Interviewer: The target is an anti-sigma factor antagonist.
Target sequence: MKYTVEKTEKYVLFQLHEEKLTSITAPDLKTELVTLNAEGFNNIILNMTDVKYADSSGLSSILIGNRVCNNSGGLFVMCNVNDHVMKLLKISQLDTILTLLPTVEEGIDAVFLHEIQGDLEDEESAE
Binder starting sequence: NEEEKEETREKIEILVTFMPGFRADFLAEAASLISLIKNTKSVKLRKAYEKELREDTAEFIYVMGLTTKKLQSLLAQLQ

Predicted complex (target, then binder):
């Protein structure tokens, strides 16, 4: 599976360089997302710029990545999703579960907003 | 109108393709986790696998419920 990973203090930018997200690539994607979360990266931005096609296997791996990030208190964001994959997400209702934003920059903004909200809630609970 | 019905039939086809695949992926993952639960000696790891299986199952039930309701809604649009 072809990809690039940029690790920062607050998030991982994961760019998938596969045109098809199917049963061939899905197990590798699942493994990488779970491993990154286990390494302590709670916020992952999945950049889908190069992805032209996805099926249920690909989307299942994405859901697992989303769940591990959410379970650790972080955010999983999908960015640059093309019209074909977006149609599948909306018809399958997965757009109601996943965080979908047009661009990587908006994804980064969402991660920082999520971190601010979490910090405020923790301080209020300690009071 | 007939154009709206054609769009609705296309959406139905997408769901009918998605739902069996999603179910198959869930069942394969569940079988893998069940094998890990049976074969691990670590209490910590076994509890983690059991938690993952419960979460996978809850998500599967939720997604299948959403897609089933969507399919019913689309079928009603063809009447």
């Amino acid at each position: 599976m072809k990809y690039t990973v940029e690790k920062t203090e607050k998030y991982v930018l994961f760019q998938l360089h596969e045109e098809k997200l199917t049963s061939i690539t899905a197990p590798d994607l699942k493994t990488e997302l779970v491993t990154l979360n286990a390494e302590g990266f709670n916020n992952i931005i999945l950049n889908m710029t190069d992805v032209k096609y996805a099926d249920s296997s690909g989307l299942s791996s994405i859901l697992i990545g989303n769940r591990v990030c959410n379970n650790s208190g972080g955010l999983f964001v999908m960015c640059n999703v093309n019209d074909h994959v977006m149609k599948l997400l909306k018809i399958s209702q997965l757009d109601t579960i996943l965080t979908l934003l047009p661009t990587v920059e908006e994804g980064i903004d969402a991660v920082f907003l999520h971190e601010i909200q979490g910090d405020l809630e923790d301080e209020e609970s300690a009071e | 109108n007939e154009e709206e019905k054609e769009e609705t039939r296309e959406k139905i086809e997408i769901l009918v393709t998605f739902m069996p695949g999603f179910r198959a992926d869930f069942l394969a993952e569940a079988a893998s986790l069940i094998s890990l639960i049976k074969n691990t000696k670590s209490v910590k790891l076994r509890k983690a696998y059991e938690k993952e299986l419960r979460e996978d199952t809850a998500e599967f039930i939720y997604v299948m419920g959403l897609t089933t309701k969507k399919l019913q809604s689309l079928l009603a649009q063809l009447q």
The structures and outcomes here are all computed: each result is a predicted change in binding, and nobody has measured it. The first candidate combines p.Glu6Ala with p.Glu59Gln. What do the old residues touch, and hypothetically, would the pair make this binder worse at binding the target or better?

Designer: Glu6, on the binder's first helix, has no steady contact with the target. Glu59, on the second, rests against the target's Leu63 and forms a salt bridge with its Arg67. The prediction is neither better nor worse, so the template stays as it is. Gln59 keeps the Leu63 contact but, being uncharged, gives up the salt bridge. The loss may be tolerable because the binder's Glu55 and Asp56 also pair with Arg67.

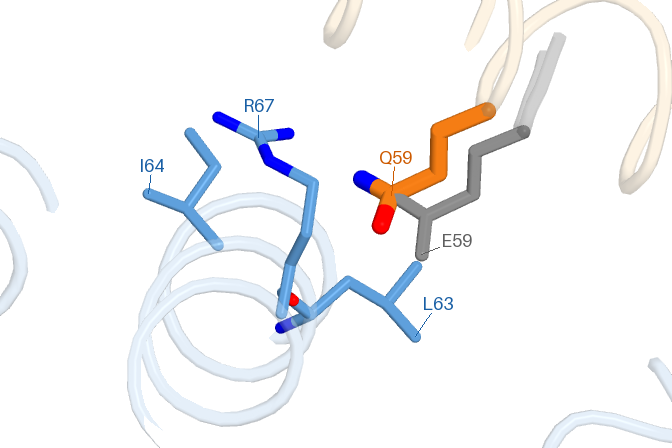
Close-up of p.Glu59Gln beside the target's Leu63, Ile64 and Arg67, with the old side chain in gray, the new one in orange and the target's residues in blue. Dashes in these pictures mark polar contacts in a single prediction; the text follows the consensus of the predictions, so the two can differ.

Interviewer: Next, p.Asp25Leu and p.Lys70Trp. Asp25 hydrogen-bonds to the target's Ser56 and Ser57, including the backbone of Ser57, and Lys70 lies against Gln93. Tag the double variant with one of: better, worse, tie.

Designer: Worse, by a wide predicted margin, and the template is kept. The model gives no dependable placement for either new side chain. Leu25 cannot form side-chain hydrogen bonds, so a likely factor is the loss of a polar partner for the serines. Trp70 may contribute too; the two are not separated.

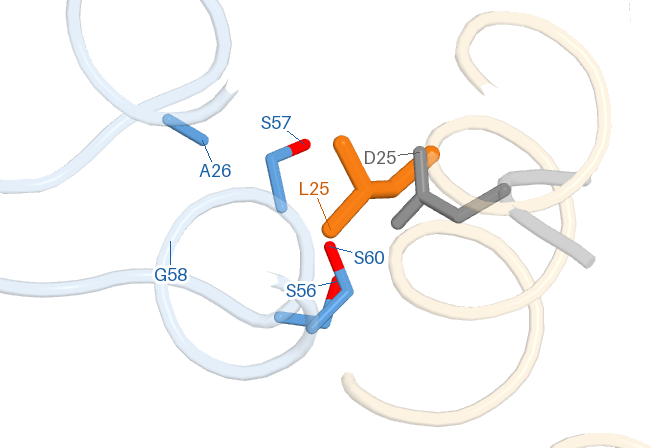
Close-up of p.Asp25Leu with the target's Ala26, Ser56, Ser57, Gly58 and Ser60.

Interviewer: Then p.Tyr62Phe with p.Leu66Gln, both on the second helix. Tyr62 packs against the target's Ile97, and Leu66 against Gln93. How would you characterise the impact on the bound state?

Designer: The bound state is predicted to be destabilised, plainly though not drastically. The template holds. Phe62 still covers Ile97, but Gln66 only grazes Gln93. Replacing a nonpolar side chain with a polar one at 66 probably weakens the packing there, though the pair was only judged together.

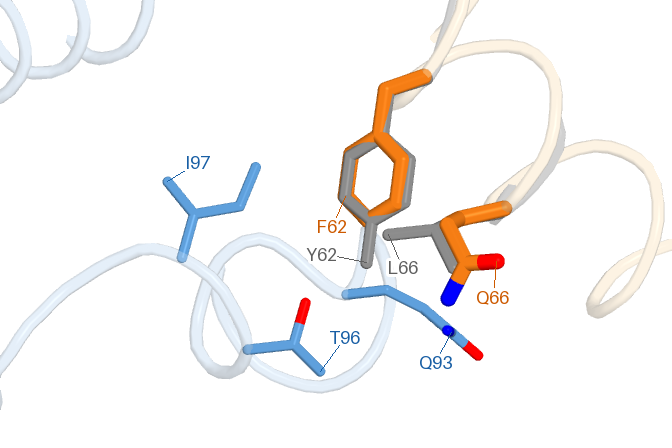
Close-up of p.Leu66Gln and p.Tyr62Phe near the target's Gln93, Thr96 and Ile97.

Interviewer: The next candidate has p.Phe22Asn and p.Glu59Asp. Phe22, on the first helix, packs on the target's Leu63, which Glu59 also touches while pairing with Arg67. Please excuse the basic question, but what does this do to affinity for the target?

Designer: It reduces it, and the predicted drop is large, so neither substitution is carried forward. Neither new residue can be placed reliably. Asn22 is smaller and polar, a poor match for the nonpolar Leu63, which is a plausible cause. Asp59 keeps the negative charge on a shorter side chain, and its share is unknown.

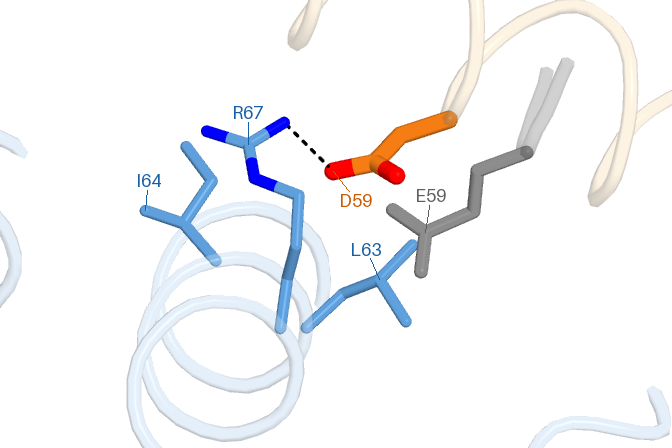
Close-up of p.Glu59Asp with the target's Leu63, Ile64 and Arg67.

Interviewer: Now p.Glu52Asp with p.Leu66Val. Glu52 makes only a marginal contact with the target's Arg67, and Leu66 packs on Gln93. Hypothetically, worse at binding the target or better?

Designer: Worse, and far worse by the prediction; the template is unchanged. Val66 still packs on Gln93, while Asp52 loses its slight touch on Arg67. Phe22 even gains a hydrogen bond from its backbone to the target's Ser56. These contacts don't explain so large a fall.

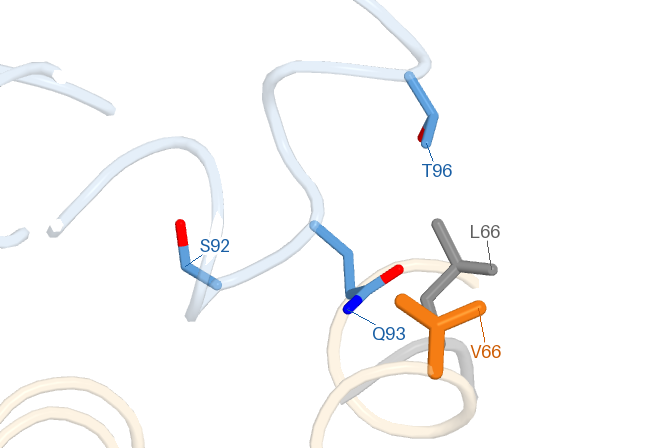
Close-up of p.Leu66Val with the target's Ser92, Gln93 and Thr96.

Interviewer: The same two positions come up again, as p.Glu52Arg and p.Leu66Phe. The old contacts are the same: a faint one to Arg67 and packing on Gln93. Tag this variant with one of: better, worse, tie.

Designer: Worse again, with a large predicted loss, and the template stands. The model settles on no trustworthy position for Arg52 or Phe66. Arg52 puts a positive charge near the target's own Arg67, so repulsion is one likely problem. The larger Phe66 could be another.

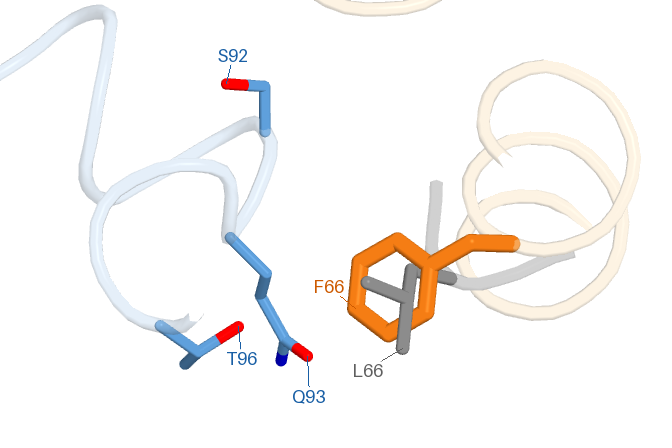
Close-up of p.Leu66Phe with the target's Ser92, Gln93 and Thr96.

Interviewer: Next, p.Phe22Ser and p.Thr67His. Phe22 packs on Leu63, and Thr67, on the second helix, packs on the target's Ser92. How would you characterise the impact on the bound state?

Designer: The bound state is strongly destabilised in the prediction, so the template remains. His67 keeps its packing on Ser92 and adds a side-chain hydrogen bond to that residue's backbone. The binder's Glu52 also gains a salt bridge with the target's Lys30. But Ser22 merely brushes Ser56 and no longer reaches Leu63, and Phe18 trades Leu94 for Leu59. A small, polar serine probably cannot replace the bulk of phenylalanine.

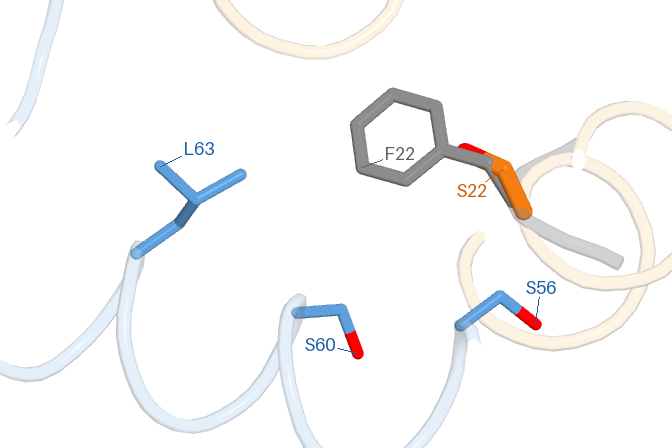
Close-up of p.Phe22Ser with the target's Ser56, Ser60 and Leu63.

Interviewer: A gentler change at the same place: p.Phe22Tyr, with p.Thr67Ile. Again the old residues pack on Leu63 and Ser92. What does the pair do to affinity for the target?

Designer: The model expects it to reduce affinity, by a plain rather than a large amount. The template keeps Phe22 and Thr67. Ile67 still packs on Ser92, and Leu15 now joins it there. Tyr22 loses Leu63 and is left with a backbone hydrogen bond to Ser56, while Phe18 again swaps Leu94 for Leu59. Tyrosine is aromatic too, so its added polar hydroxyl may be what fits poorly beside Leu63.

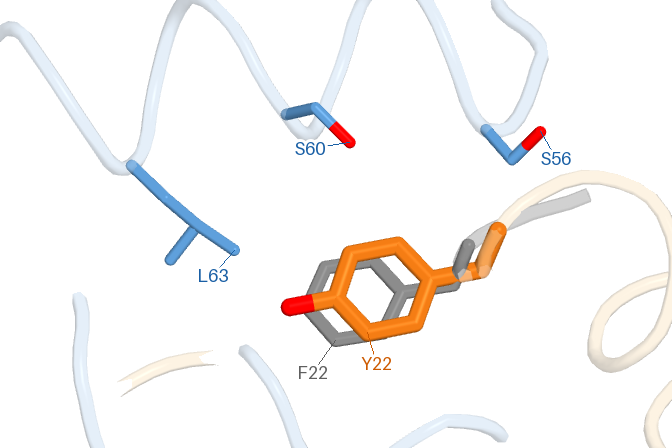
Close-up of p.Phe22Tyr with the target's Ser56, Ser60 and Leu63.

Interviewer: Moving up the first helix, the candidate is p.Glu10Arg with p.Leu15Met. Glu10 forms a salt bridge with the target's Lys87, and Leu15 packs on Ile91. Hypothetically, does the binder get worse or better?

Designer: Much worse, according to the prediction, and neither substitution is kept. No reliable arrangement emerges for either residue. Arg10 would face Lys87 with a like charge, so repulsion in place of attraction is the likeliest reason. Met15 is a milder change whose effect cannot be read separately.

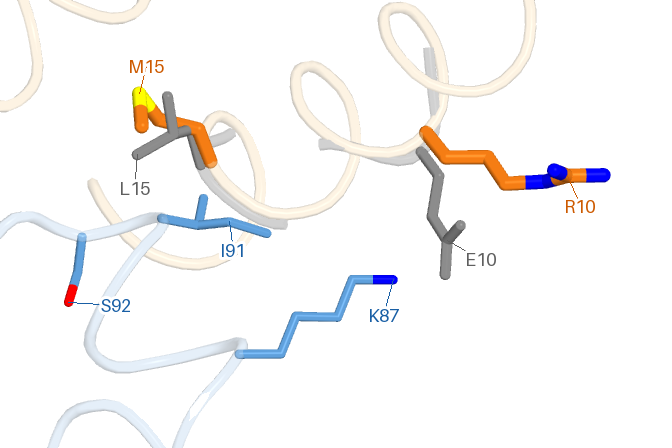
Close-up of p.Leu15Met and p.Glu10Arg with the target's Lys87, Ile91 and Ser92.

Interviewer: Then p.Ile14Leu and p.Glu59Phe. Ile14 packs on the target's Lys87 and Ile91, and Glu59 has its Leu63 contact and Arg67 salt bridge. Better, worse or tie?

Designer: Tag it worse, with a large predicted drop; the template is retained. Once more the new side chains have no dependable placement. Phe59 removes the negative charge that answers Arg67, which may matter more than exchanging one nonpolar residue for another at 14. That remains a guess, since the two came together.

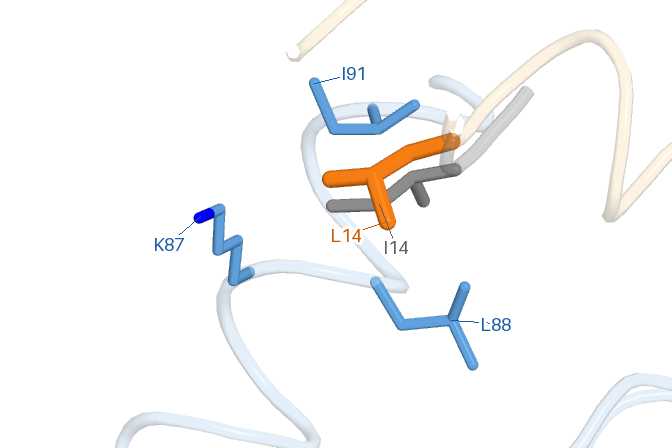
Close-up of p.Ile14Leu with the target's Lys87, Leu88 and Ile91.

Interviewer: Position 22 returns with p.Phe22Thr, alongside p.Glu52Gln. Phe22 packs on Leu63, and Glu52 only just meets Arg67. What is the impact on the bound state?

Designer: Strong destabilisation is predicted, and the template does not change. Neither Thr22 nor Gln52 is placed with any confidence. Threonine is smaller than phenylalanine and partly polar, so poorer packing at Leu63 is a reasonable inference. Gln52 also gives up a negative charge, and its part is unresolved.

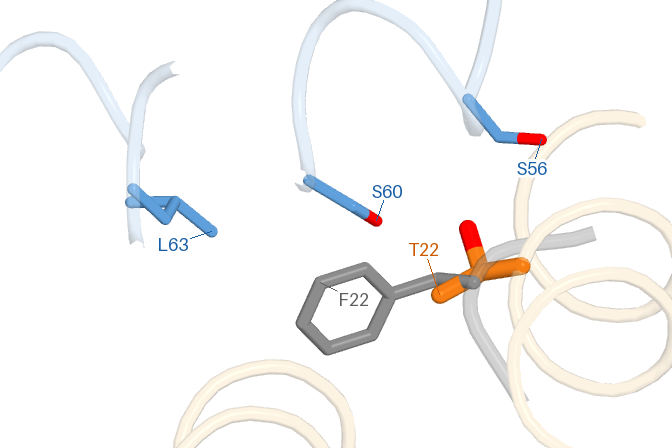
Close-up of p.Phe22Thr with the target's Ser56, Ser60 and Leu63.

Interviewer: What about a nonpolar replacement, p.Phe22Leu, together with p.Asp25Asn? Phe22 sits on Leu63, and Asp25 hydrogen-bonds to Ser56 and Ser57. Does affinity for the target rise or fall?

Designer: It falls, plainly but not severely, in the prediction. The template stays put. Asn25 remains well connected: its side chain hydrogen-bonds to the backbone of Ser56 and to Ser57, and it packs on Ser57 and Ser60. Leu22 only skims Ser56 and Ser60, missing Leu63, and Phe18 shifts from Leu94 to Leu59. Leucine is nonpolar but smaller and not aromatic, which may be why it fills the place less well.

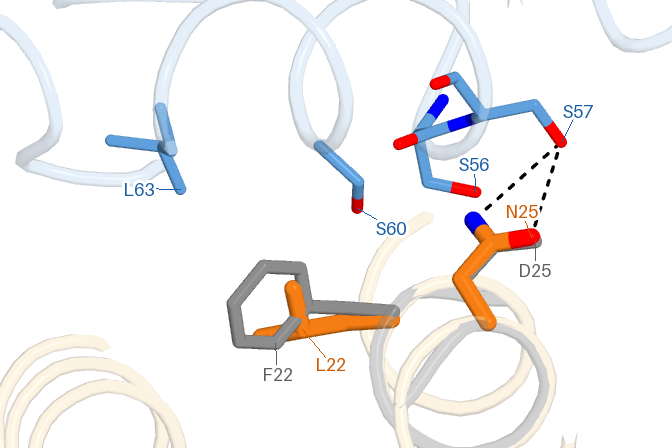
Close-up of p.Asp25Asn and p.Phe22Leu with the target's Ser56, Ser57, Ser60 and Leu63.

Interviewer: Now p.Asp25Trp with p.Glu59Lys. Asp25 holds the two serines, and Glu59 touches Leu63 and pairs with Arg67. Hypothetically, worse or better?

Designer: Far worse, as predicted, so the template is kept. The model cannot position Trp25 or Lys59 convincingly. Lys59 would bring a positive charge to Arg67, and Trp25 is a bulky, largely nonpolar group among serines. Either could do harm, and this pair cannot say which does more.

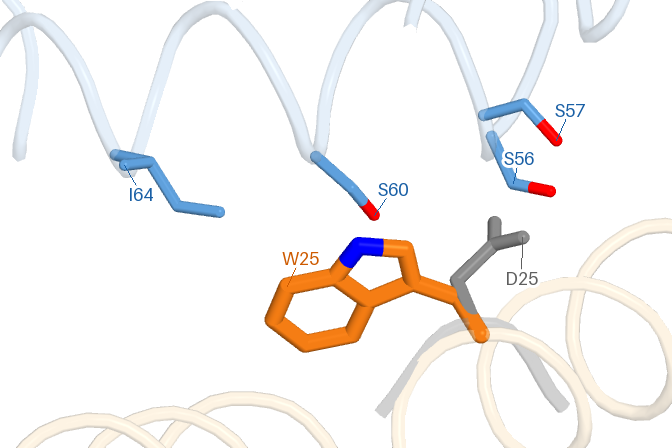
Close-up of p.Asp25Trp, the variant laid onto the earlier design's pose, with the target's Ser56, Ser57, Ser60 and Ile64.

Interviewer: The next candidate keeps p.Glu59Lys but pairs it with p.Glu55Pro. Glu55 packs on Arg67, forms a salt bridge with it and hydrogen-bonds to the target's Asn71. Glu59 is as before. How should this one be tagged?

Designer: Worse, again by a large predicted margin, with nothing carried forward. Neither residue has a believable position. Together the substitutions remove two negative charges facing Arg67 and add a positive one, a likely reason for the loss.

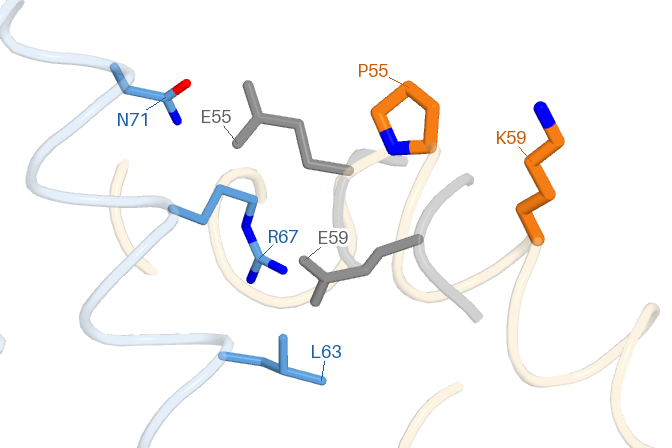
Close-up of p.Glu55Pro and p.Glu59Lys, the variant laid onto the earlier design's pose, with the target's Leu63, Arg67 and Asn71.

Interviewer: Next come p.Tyr62Glu and p.Thr67Asn. Tyr62 packs on Ile97 and Thr67 on Ser92. How would you characterise the impact on the bound state?

Designer: The bound state is predicted to be stabilised, a plain improvement. Both substitutions enter the template, which now carries Glu62 and Asn67. Asn67 forms a side-chain hydrogen bond to the backbone of Ser92, Glu62 still packs on Ile97, and Leu66 now reaches Ile97 as well as Gln93. The polar Asn67 probably helps through its new bond, but the contacts don't show what Glu62 adds, and the pair was not split.

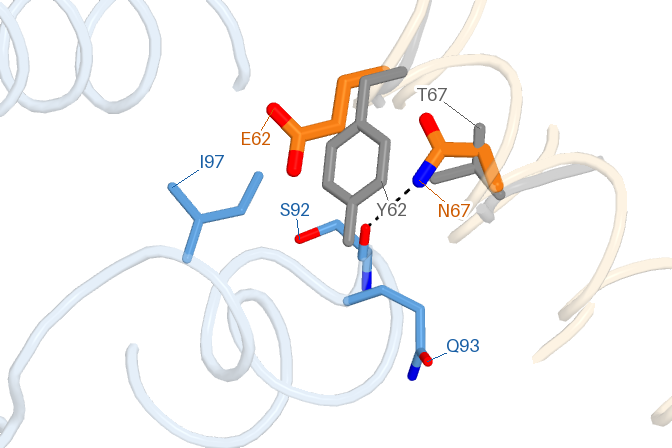
Close-up of p.Thr67Asn and p.Tyr62Glu with the target's Ser92, Gln93 and Ile97.

Interviewer: On that new template, consider p.Asn1Ser with p.Asp25Asn. Asn1 lies in a loop without steady target contact, and Asp25 hydrogen-bonds to Ser56 and Ser57. What does this do to affinity for the target?

Designer: It leaves predicted affinity about where it was, so the template keeps Asn1 and Asp25. Ser1 still makes no steady contact. Asn25 now hydrogen-bonds to Ser60 instead of the other two serines. Asparagine is uncharged but still polar, which may be enough for this serine-rich patch.

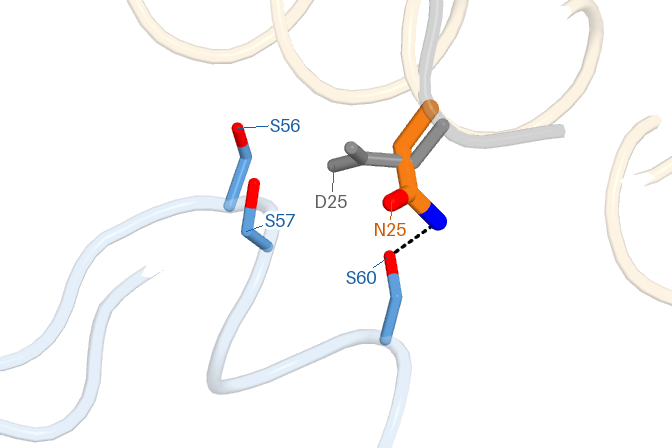
Close-up of p.Asp25Asn with the target's Ser56, Ser57 and Ser60.

Interviewer: And p.Asp25Asn again, this time with p.Pro20Glu? Pro20, on the first helix, has no steady target contact, and Asp25 has the same serine bonds. Worse or better?

Designer: Better, by a plain predicted margin, and both substitutions join the template. Asn25 again hydrogen-bonds to Ser60. Glu20 touches nothing on the target, yet Glu55 gains a backbone hydrogen bond to Arg67. Asn25 brought no gain alongside Ser1, which hints that Glu20 matters, but the contacts don't explain how.

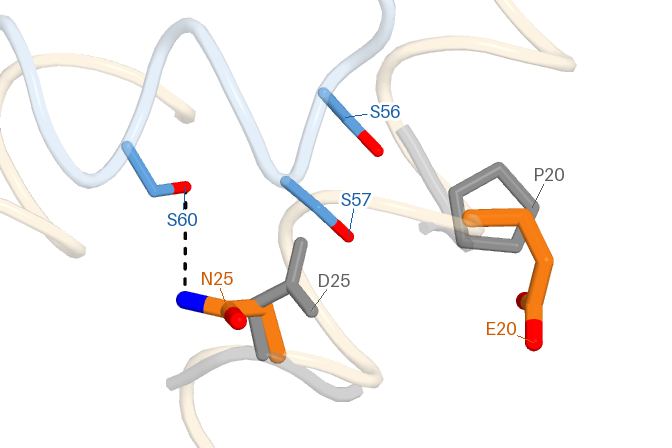
Close-up of p.Asp25Asn and p.Pro20Glu with the target's Ser56, Ser57 and Ser60.

Interviewer: Where does the template end up?

Designer: This last version is the overall best, predicted to bind far better than the start. It carries p.Pro20Glu, p.Asp25Asn, p.Tyr62Glu and p.Thr67Asn.
Final binder sequence: NEEEKEETREKIEILVTFMEGFRANFLAEAASLISLIKNTKSVKLRKAYEKELREDTAEFIEVMGLNTKKLQSLLAQLQ

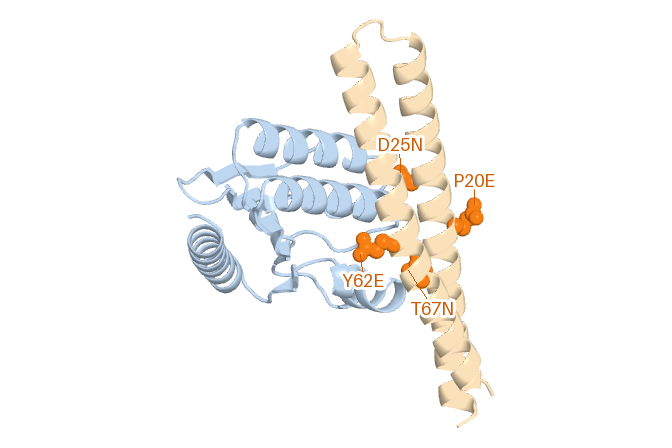
The whole final complex, with the target in pale blue, the binder in pale orange and the side chains that differ from the start as orange spheres.

Interviewer: So what does this target want from a binder?

Designer: The predictions favor a nonpolar core with charged and polar contacts around it. On the first helix, Phe22 looks hardest to replace: Asn, Ser, Thr, Tyr and Leu all came with losses, though always beside a second substitution. It wants a large, nonpolar aromatic against the target's Leu63. Ile14 and Leu15 supply nonpolar packing on Ile91, and Phe18 reaches Leu59, Leu88 and Leu94. Phe18 was never substituted, so its importance is inferred from contacts alone.

Position 25 suits a compact polar residue facing the serines. Asp and Asn both serve, whereas Leu and Trp appeared only in candidates with large losses.

Around Arg67, the predictions favor negative charge from Glu55, Asp56 and Glu59. Gln59 was tolerated, but Lys59 featured in two large losses, so positive charge there is best avoided. Glu52 is worth keeping: Asp, Arg and Gln all coincided with large losses, and in the final model it pairs with Lys30, as Glu29 does. Arg10 opposite Lys87 also looks unwise, although the final model no longer shows Glu10's salt bridge.

On the second helix, keep Leu66 against Gln93 and Ile97; Gln, Val and Phe there all accompanied losses. Asn67 is favored for its bond to Ser92's backbone, but His67 made a similar bond in a losing pair, so that bond cannot rescue a poor partner. Glu62 is accepted beside Ile97, and Glu20 seems useful without touching the target. Since nearly every lesson comes from paired substitutions, testing them singly would be the natural next step.